A binder for this site on molecular chaperone Tir, from Pseudomonadota, faced a mixed chemical problem: covering leucine, valine and methionine side chains while accommodating the glutamates and aspartates around them. Burying nonpolar surface generally helps, but burying a charge without a partner is costly.

Target sequence, possibly a single domain: MKTIKDFQDFLAAVRSETGIDAMTADEDGLMSVRVNDEFNLNLQFIEASGKILCFVETATLPQDAPASVYRELLAAALFGSETAGGYFALESKTGAVVYNYLFDSDRVEADVEQFVETLEKILQLCGMWAMRIEDLLKESEPEHQIEQVTTGRIYP

Starting nanobody: DVQLQESGGGSVQAGGSLTLSCTASGLIFGIYNTGWYRQAPGKERELIATIFKSGTTYYKDSVQGRFIITRDNTGDNTKSTVTLQMNRLKPEDTAVYYCNTKSFRGNSETWGQGTRVTVSS

Computed backbone of the complex, before any changes:
Amino acid sequence: MKTIKDFQDFLAAVRSETGIDAMTADEDGLMSVRVNDEFNLNLQFIEASGKILCFVETATLPQDAPASVYRELLAAALFGSETAGGYFALESKTGAVVYNYLFDSDRVEADVEQFVETLEKILQLCGMWAMRIEDLLKESEPEHQIEQVTTGRIYP
Amino acid sequence: DVQLQESGGGSVQAGGSLTLSCTASGLIFGIYNTGWYRQAPGKERELIATIFKSGTTYYKDSVQGRFIITRDNTGDNTKSTVTLQMNRLKPEDTAVYYCNTKSFRGNSETWGQGTRVTVSS
Repeated sequence: MKTIKDFQDFLAAVRSETGIDAMTADEDGLMSVRVNDEFNLNLQFIEASGKILCFVETATLPQDAPASVYRELLAAALFGSETAGGYFALESKTGAVVYNYLFDSDRVEADVEQFVETLEKILQLCGMWAMRIEDLLKESEPEHQIEQVTTGRIYP
Repeated sequence: DVQLQESGGGSVQAGGSLTLSCTASGLIFGIYNTGWYRQAPGKERELIATIFKSGTTYYKDSVQGRFIITRDNTGDNTKSTVTLQMNRLKPEDTAVYYCNTKSFRGNSETWGQGTRVTVSS
């Protein structure tokens, strides 16, 4: 793909493969769709590189999120072991944890089915991490710690 | 569309076991995960176990090691059954249990009607 028009044409094949008519790009090459009332799936075509950036906001961390959440996210990225070829990043102003995956547009044009299968795997990964982040945040809450009657260990 | 049929609920004494089943039918090829949720009286519905299309599983800490989620895709392509084996049940496991499916293709989410589980002391 070289142009936003090429990306819009590609998305016609994606709409046919997924059955999701809302998968359409705007004039800036951004496609956004709400999936299962859970995640906004975003695809941004980048004309300068011929890449498609997939990004999904997976969670929003409070300002006082414990270090363990950040440690687990960083550990998941080691050698790509738990991030399926993409990566999690933090938007520091909002605390948003965003999954990112970069597609080569020439490769995905050749195999739309595989592109859609990869999007399914991305949504599964985001679902798993949303649950894990929620659990980690609950374990660190002061009310939760008090109820467990622990021997005074406080997270530094 | 996907239709869900749940079964296997009931009453059991603490330490006992129950098996829940969730059979999906219809347009099941697009299902990328199936999950079990539960809702205790006066509480929010919570996810307790998930099985993904890949076979990967996730468990909430409170049920890990006691509950086992499995999927049987043998047979025809029109049905898929997900089973939750619940062992060493506790009174705090008392809830209505819901099966949920999510499909990317067709962008659909389906809930079961719920199955009551009661665990007595």

Nothing was assayed, so all structures and effects on binding are model predictions. Numbering is sequential along each chain, not by an antibody scheme. Each variant was compared with the parent sequence, the best design up to that point.

## Tyr58Pro and Arg105Lys

Carrying Tyr58Pro and Arg105Lys, the binder was predicted to interact far more weakly than the parent sequence. In CDR2, Tyr58 had rested on target Met131 and hydrogen-bonded to Asp135. In CDR3, Arg105 had formed salt bridges with target Glu17 and Glu120. Proline can distort a backbone, and lysine offers fewer hydrogen bonds than arginine, but no reliable pose emerged to distinguish these possibilities.

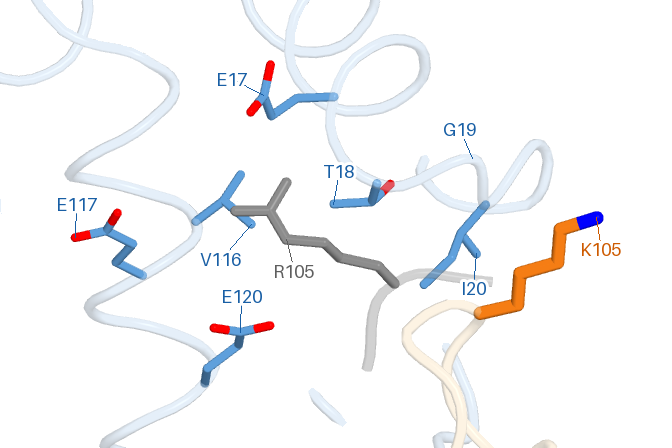
Arg105Lys on the parent pose near target Glu17 and Glu120, with the old side chain gray, the new one orange and target residues blue. Dashes in these pictures mark polar contacts in a single prediction; the discussion ignores those that don't recur across predictions.

## Tyr58Trp and Phe104Arg

Given Tyr58Trp and Phe104Arg, predicted binding dropped steeply, and the binder could not be placed confidently. Its Phe104 had filled a largely nonpolar pocket including target Ile20, Val35, Leu41, Leu119 and Leu123. Arginine would plausibly bury a charge there, although the bulkier ring at 58 may also have mattered.

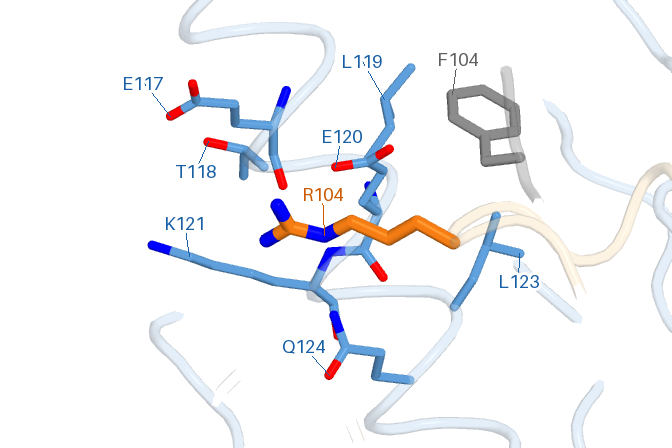
Phe104Arg on the parent pose, beside target Leu119, Glu120 and Leu123.

## Ser103Ala and Asn107Gln

Ser103Ala with Asn107Gln was unfavorable for predicted binding. Binder residue 103 kept its backbone hydrogen bond to target Asn36. Gln107 still touched target Ile20 but lost asparagine's bonds to the backbone of Arg34 and Asn36, perhaps because its amide reached too far. Binder Arg105 also lost its bond to the Glu17 backbone.

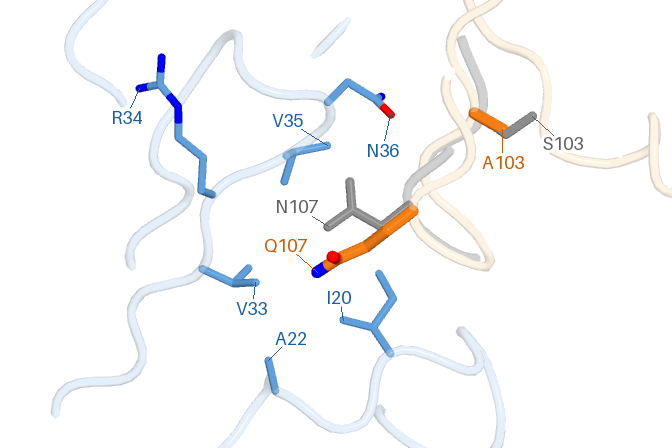
Asn107Gln and Ser103Ala near target Ile20, Arg34 and Asn36.

## Gly30Arg and Arg105Ile

Gly30Arg and Arg105Ile gave what was predicted to be a much worse binder, with no dependable pose. Gly30, in CDR1, had only grazed target Glu120. Isoleucine could not reproduce the salt bridges of Arg105, and the new arginine apparently did not compensate.

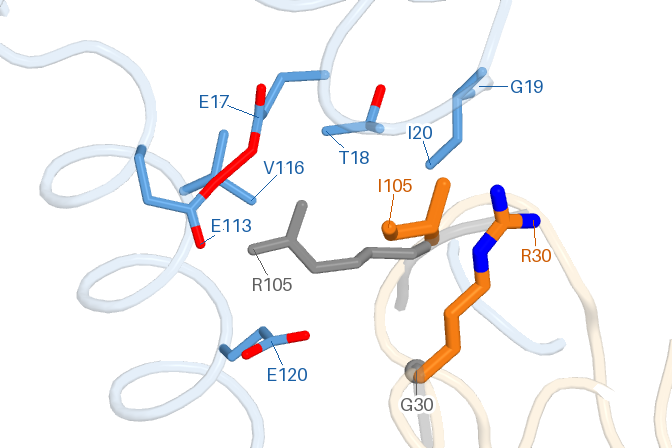
Arg105Ile and Gly30Arg on the parent pose, near target Glu17 and Glu120.

## Lys53Tyr and Ser108Asn

Against the parent sequence, Lys53Tyr with Ser108Asn was computed to bind less well. CDR2 Lys53 had paired with target Glu120, whereas tyrosine merely brushed Gln124. Binder residue 108 kept its backbone bond to target Asn36. The missing charge pair may have outweighed new packing of binder Thr50 and Phe52 against target Met131.

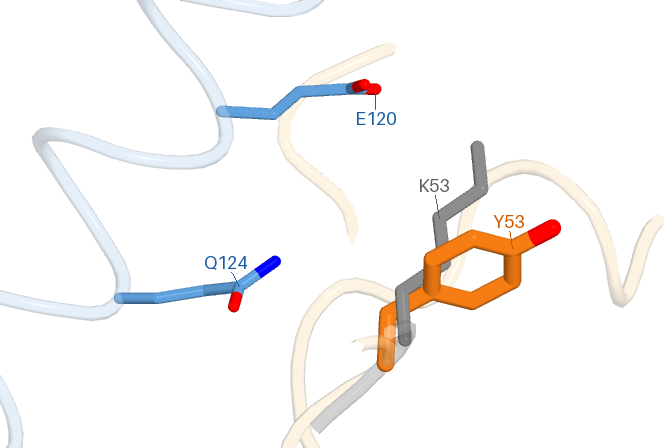
Lys53Tyr beside target Glu120 and Gln124.

## Phe52Tyr and Ser103Thr

The predicted effect of Phe52Tyr and Ser103Thr on binding was a large reduction. CDR2 Phe52 had lain against target Gln124 and Met128, where an added hydroxyl might lack room. Branched threonine might equally disturb the backbone bond to target Asn36. Without a trustworthy pose, the cause stayed open.

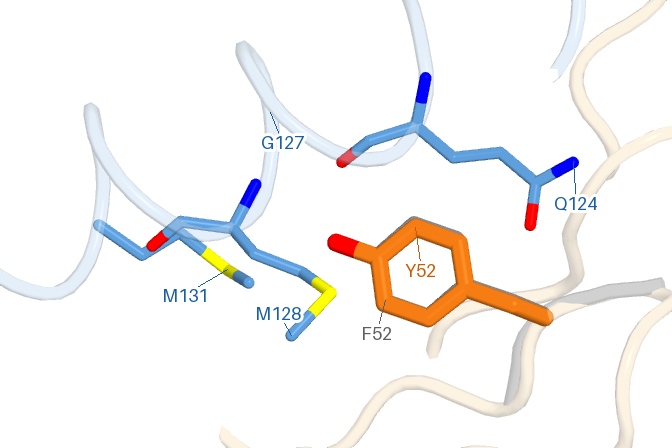
Phe52Tyr on the parent pose, near target Gln124, Met128 and Met131.

## Tyr58Phe and Ser108Leu

With Tyr58Phe and Ser108Leu, the binder formed a stronger predicted interaction, and this variant became the parent sequence. Phe58 gave up the hydrogen bond to target Asp135 but packed across Met128, Met131 and Arg132. Binder Thr50 and Phe52 gained contact with Met131 as Leu47 lost it, and Leu108 kept the backbone bond to target Asn36. Better coverage of the methionines may explain the gain, though neither substitution was tested alone.

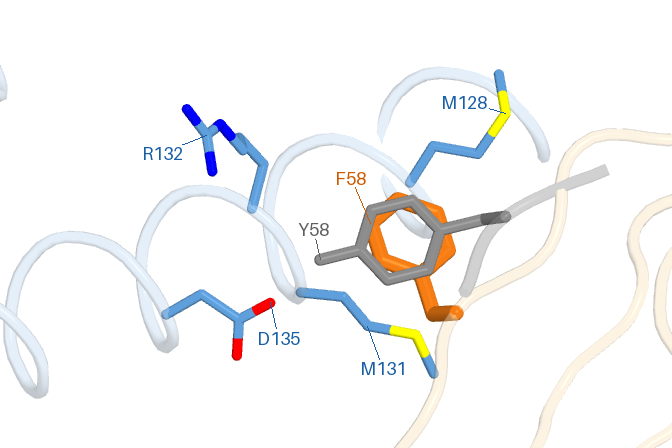
Tyr58Phe among target Met128, Met131, Arg132 and Asp135.

## Thr56Leu and Phe58Tyr

Modelled binding fell sharply with Thr56Leu and Phe58Tyr. CDR2 Thr56 had touched target Met128, but leucine found no lasting contact. Tyr58 packed much as phenylalanine had, without regaining its bond to target Asp135, while binder Tyr32 lost a bond to target Glu38. These modest changes did not fully explain so large a fall.

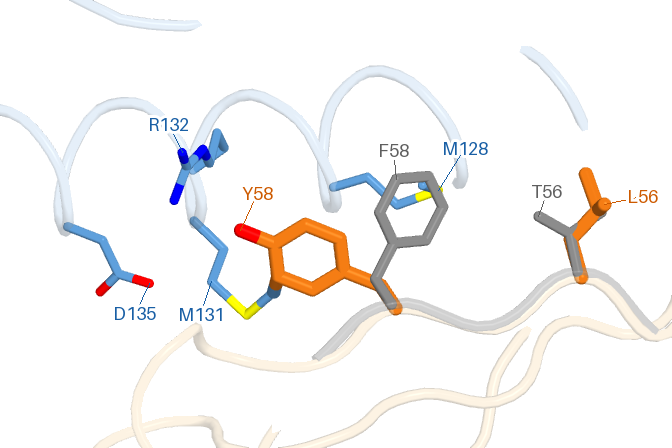
Phe58Tyr and Thr56Leu, with the parent laid onto the new pose, near target Met128, Met131 and Asp135.

## Thr50Asp and Phe104His

Thr50Asp with Phe104His was strongly unfavorable for predicted binding, leaving the pose uncertain. Aspartate put a charge where CDR2 Thr50 had met target Met131, and histidine offered the Phe104 pocket a smaller, more polar ring. Both plausibly mismatched nonpolar surfaces.

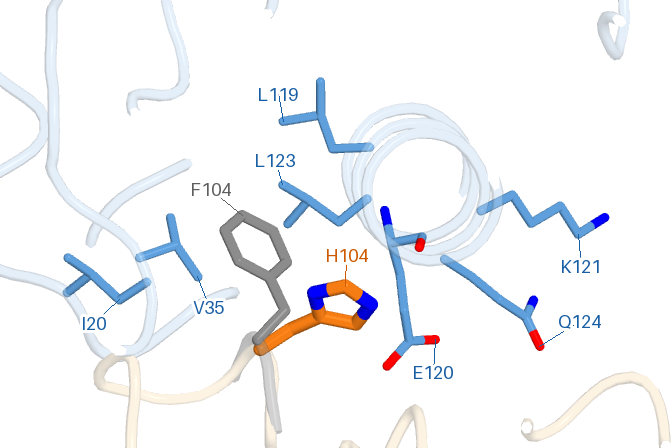
Phe104His on the parent pose, near target Ile20, Val35, Leu119 and Leu123.

## Phe58Asn and Arg105Glu

Phe58Asn and Arg105Glu made a much poorer binder in the prediction, and no credible pose resulted. Asparagine removed the ring covering target Met128 and Met131. Glutamate reversed the charge that had paired with target Glu17, probably turning attraction into repulsion.

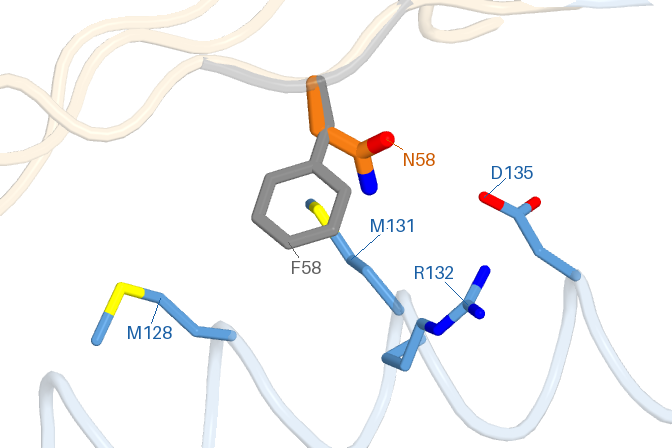
Phe58Asn on the parent pose, beside target Met128, Met131 and Arg132.

## Gly30Tyr and Lys53Thr

Relative to the parent sequence, Gly30Tyr with Lys53Thr was predicted to bind far worse. Binder Gly30 had sat at the fringe near target Glu120, and Lys53 had by now made a backbone hydrogen bond with target Gln124. Crowding at 30 or lost positive charge at 53 could have been responsible, but the complex was too uncertain to tell.

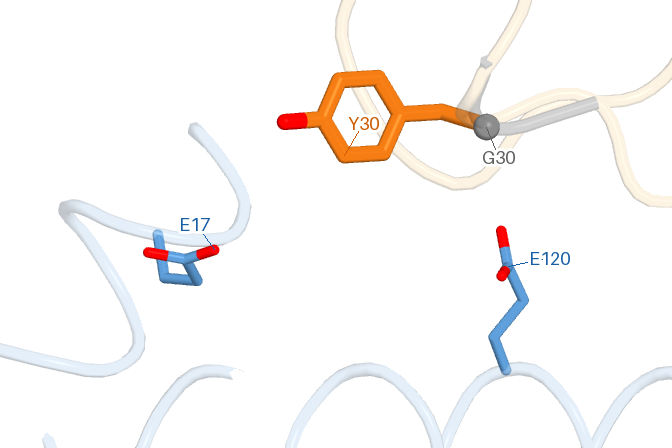
Gly30Tyr on the parent pose, near target Glu17 and Glu120.

## Ser103Ala and Gly106Tyr

The computed effect of Ser103Ala and Gly106Tyr was an improvement in binding, and both were carried forward. CDR3 Tyr106 preserved glycine's backbone-to-backbone bond with target Thr18 and added packing on Gly19, whose lack of a side chain leaves room for a ring. Ala103 kept its bond to target Asn36. The added surface may have offset the loss of binder Lys102's salt bridge to target Glu38.

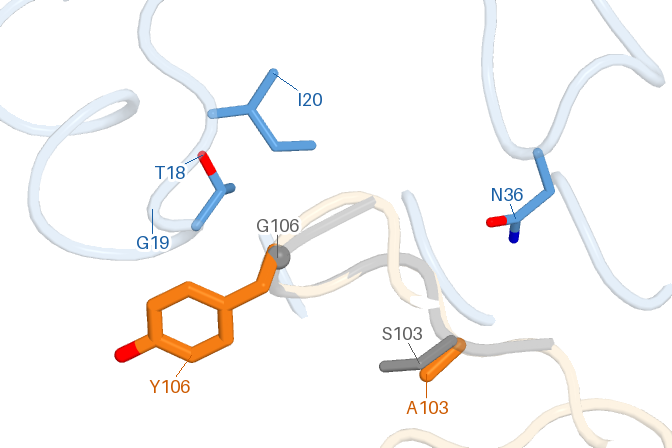
Gly106Tyr and Ser103Ala near target Thr18, Gly19 and Asn36.

## Tyr106Leu and Asn107Arg

Carrying Tyr106Leu and Asn107Arg, the binder had a far weaker predicted interaction and no well-defined pose. Leucine replaced the flat ring on target Gly19. Arginine was probably too long for the niche where Asn107 had touched target Ile20 and Val35 and bonded to the backbone of Arg34 and Asn36.

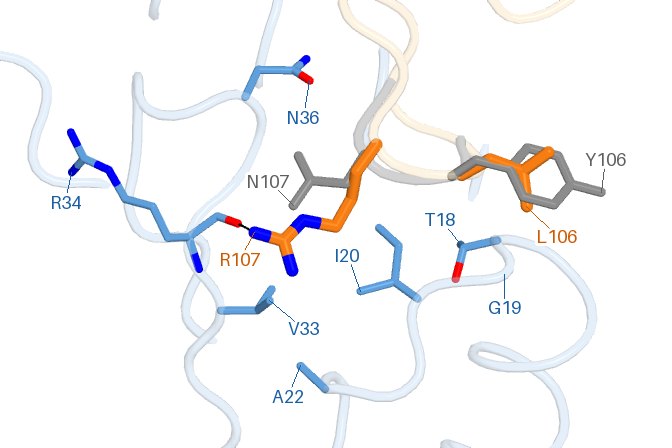
Asn107Arg and Tyr106Leu near target Gly19, Ile20, Arg34 and Asn36.

## Phe104Tyr and Leu108Asn

Predicted binding dropped greatly given Phe104Tyr and Leu108Asn, with no convincing placement. Binder residue 108 had bonded to target Asn36 through its backbone, which asparagine had also managed earlier. Suspicion therefore leaned toward position 104, whose nonpolar pocket might not accommodate even a hydroxyl.

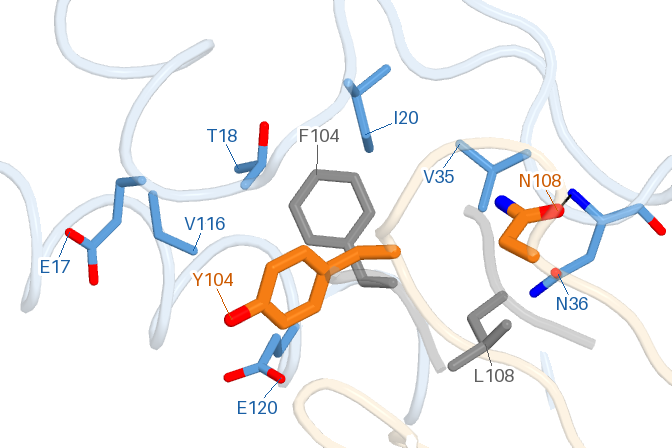
Phe104Tyr and Leu108Asn near target Ile20, Val35, Asn36 and Val116.

## Tyr32Phe and Thr50Pro

Tyr32Phe with Thr50Pro was favorable for predicted binding and gave the next parent sequence. CDR1 Tyr32 had hydrogen-bonded to target Asn36 and Glu38 and touched Gln124, while Phe32 held no stable contact. Pro50 still packed on target Met131. The pose shifted: binder Phe52 left target Gly127 and Met131, Lys53 traded its Gln124 bond for a salt bridge to Glu120, and framework Lys60 reached Met131 and paired with Glu134. The benefit may thus have come from reseating the binder.

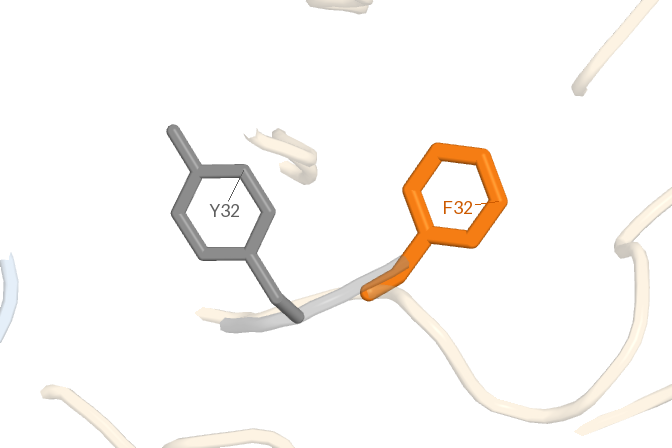
Tyr32Phe, with the parent laid onto the new pose and no target residue close enough to draw.

## Lys53Ser and Glu109Asp

Lys53Ser and Glu109Asp yielded a much worse predicted binder. Ser53 hydrogen-bonded to target Gln124 in place of the Glu120 salt bridge, while CDR3 residue 109 remained marginal, near target Asn36. The pose moved again, and binder Lys60 lost target Met131 and Glu134. New packing by binder Phe32 and Phe52 apparently could not replace the charge pairs.

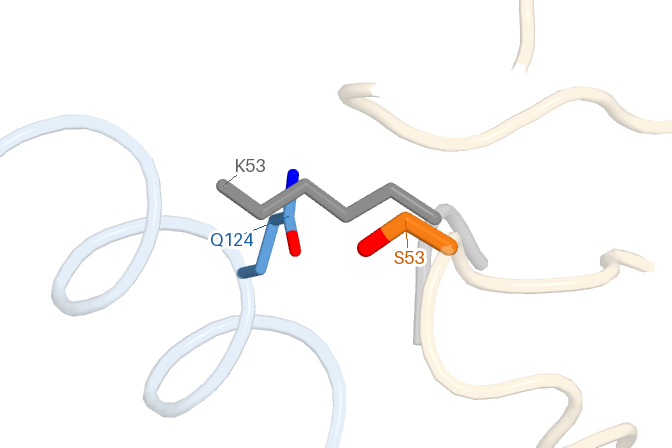
Lys53Ser beside target Gln124, with the parent laid onto the new pose.

## Phe58Ile and Asn107Trp

Compared with the parent sequence, Phe58Ile and Asn107Trp made computed binding far worse and left the pose unresolved. Isoleucine stayed nonpolar but lacked the ring that had covered target Met128 and Met131. Tryptophan was unlikely to fit where the small amide had bonded to target Arg34 and Asn36.

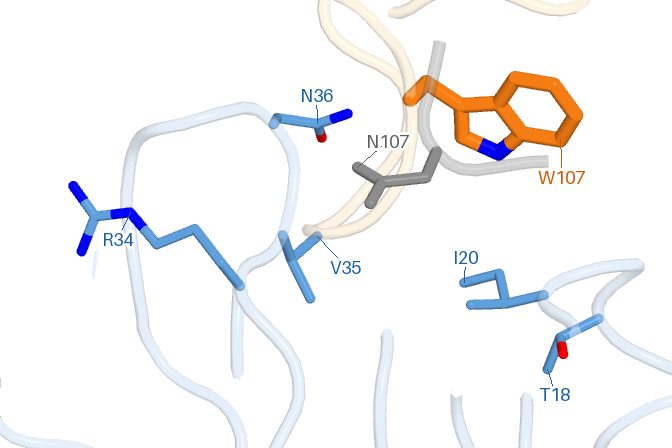
Asn107Trp on the parent pose, near target Ile20, Arg34, Val35 and Asn36.

## The resulting design

The best design carried Tyr32Phe, Thr50Pro, Tyr58Phe, Ser103Ala, Gly106Tyr and Ser108Leu. It was predicted to bind far better than the starting nanobody, with a confidently modelled interface.

Final sequence: DVQLQESGGGSVQAGGSLTLSCTASGLIFGIFNTGWYRQAPGKERELIAPIFKSGTTFYKDSVQGRFIITRDNTGDNTKSTVTLQMNRLKPEDTAVYYCNTKAFRYNLETWGQGTRVTVSS

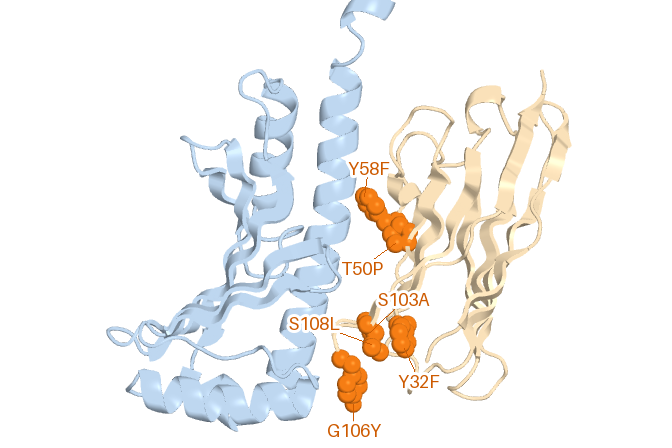
The whole final complex, with the target pale blue, the binder pale orange and side chains differing from the start as orange spheres.

Because substitutions came in pairs, preferences at single positions remain inferences. In CDR3, the predictions favored phenylalanine at 104 for the nonpolar pocket, arginine at 105 for target Glu17, Glu113 and Glu120, a ring at 106 over target Gly19, and compact asparagine at 107 for the target backbone. Binder positions 103 and 108 held target Asn36 through their backbones and accepted alanine and leucine.

Around CDR2, the predictions favored nonpolar cover for target Met128 and Met131 from Pro50, Phe52 and Phe58, flanked by Lys53 and Lys60 paired with target carboxylates. They argued against polar groups in the pocket at 104, longer side chains at 107, bulk at 30, and loss of the positive charges at 53 and 105.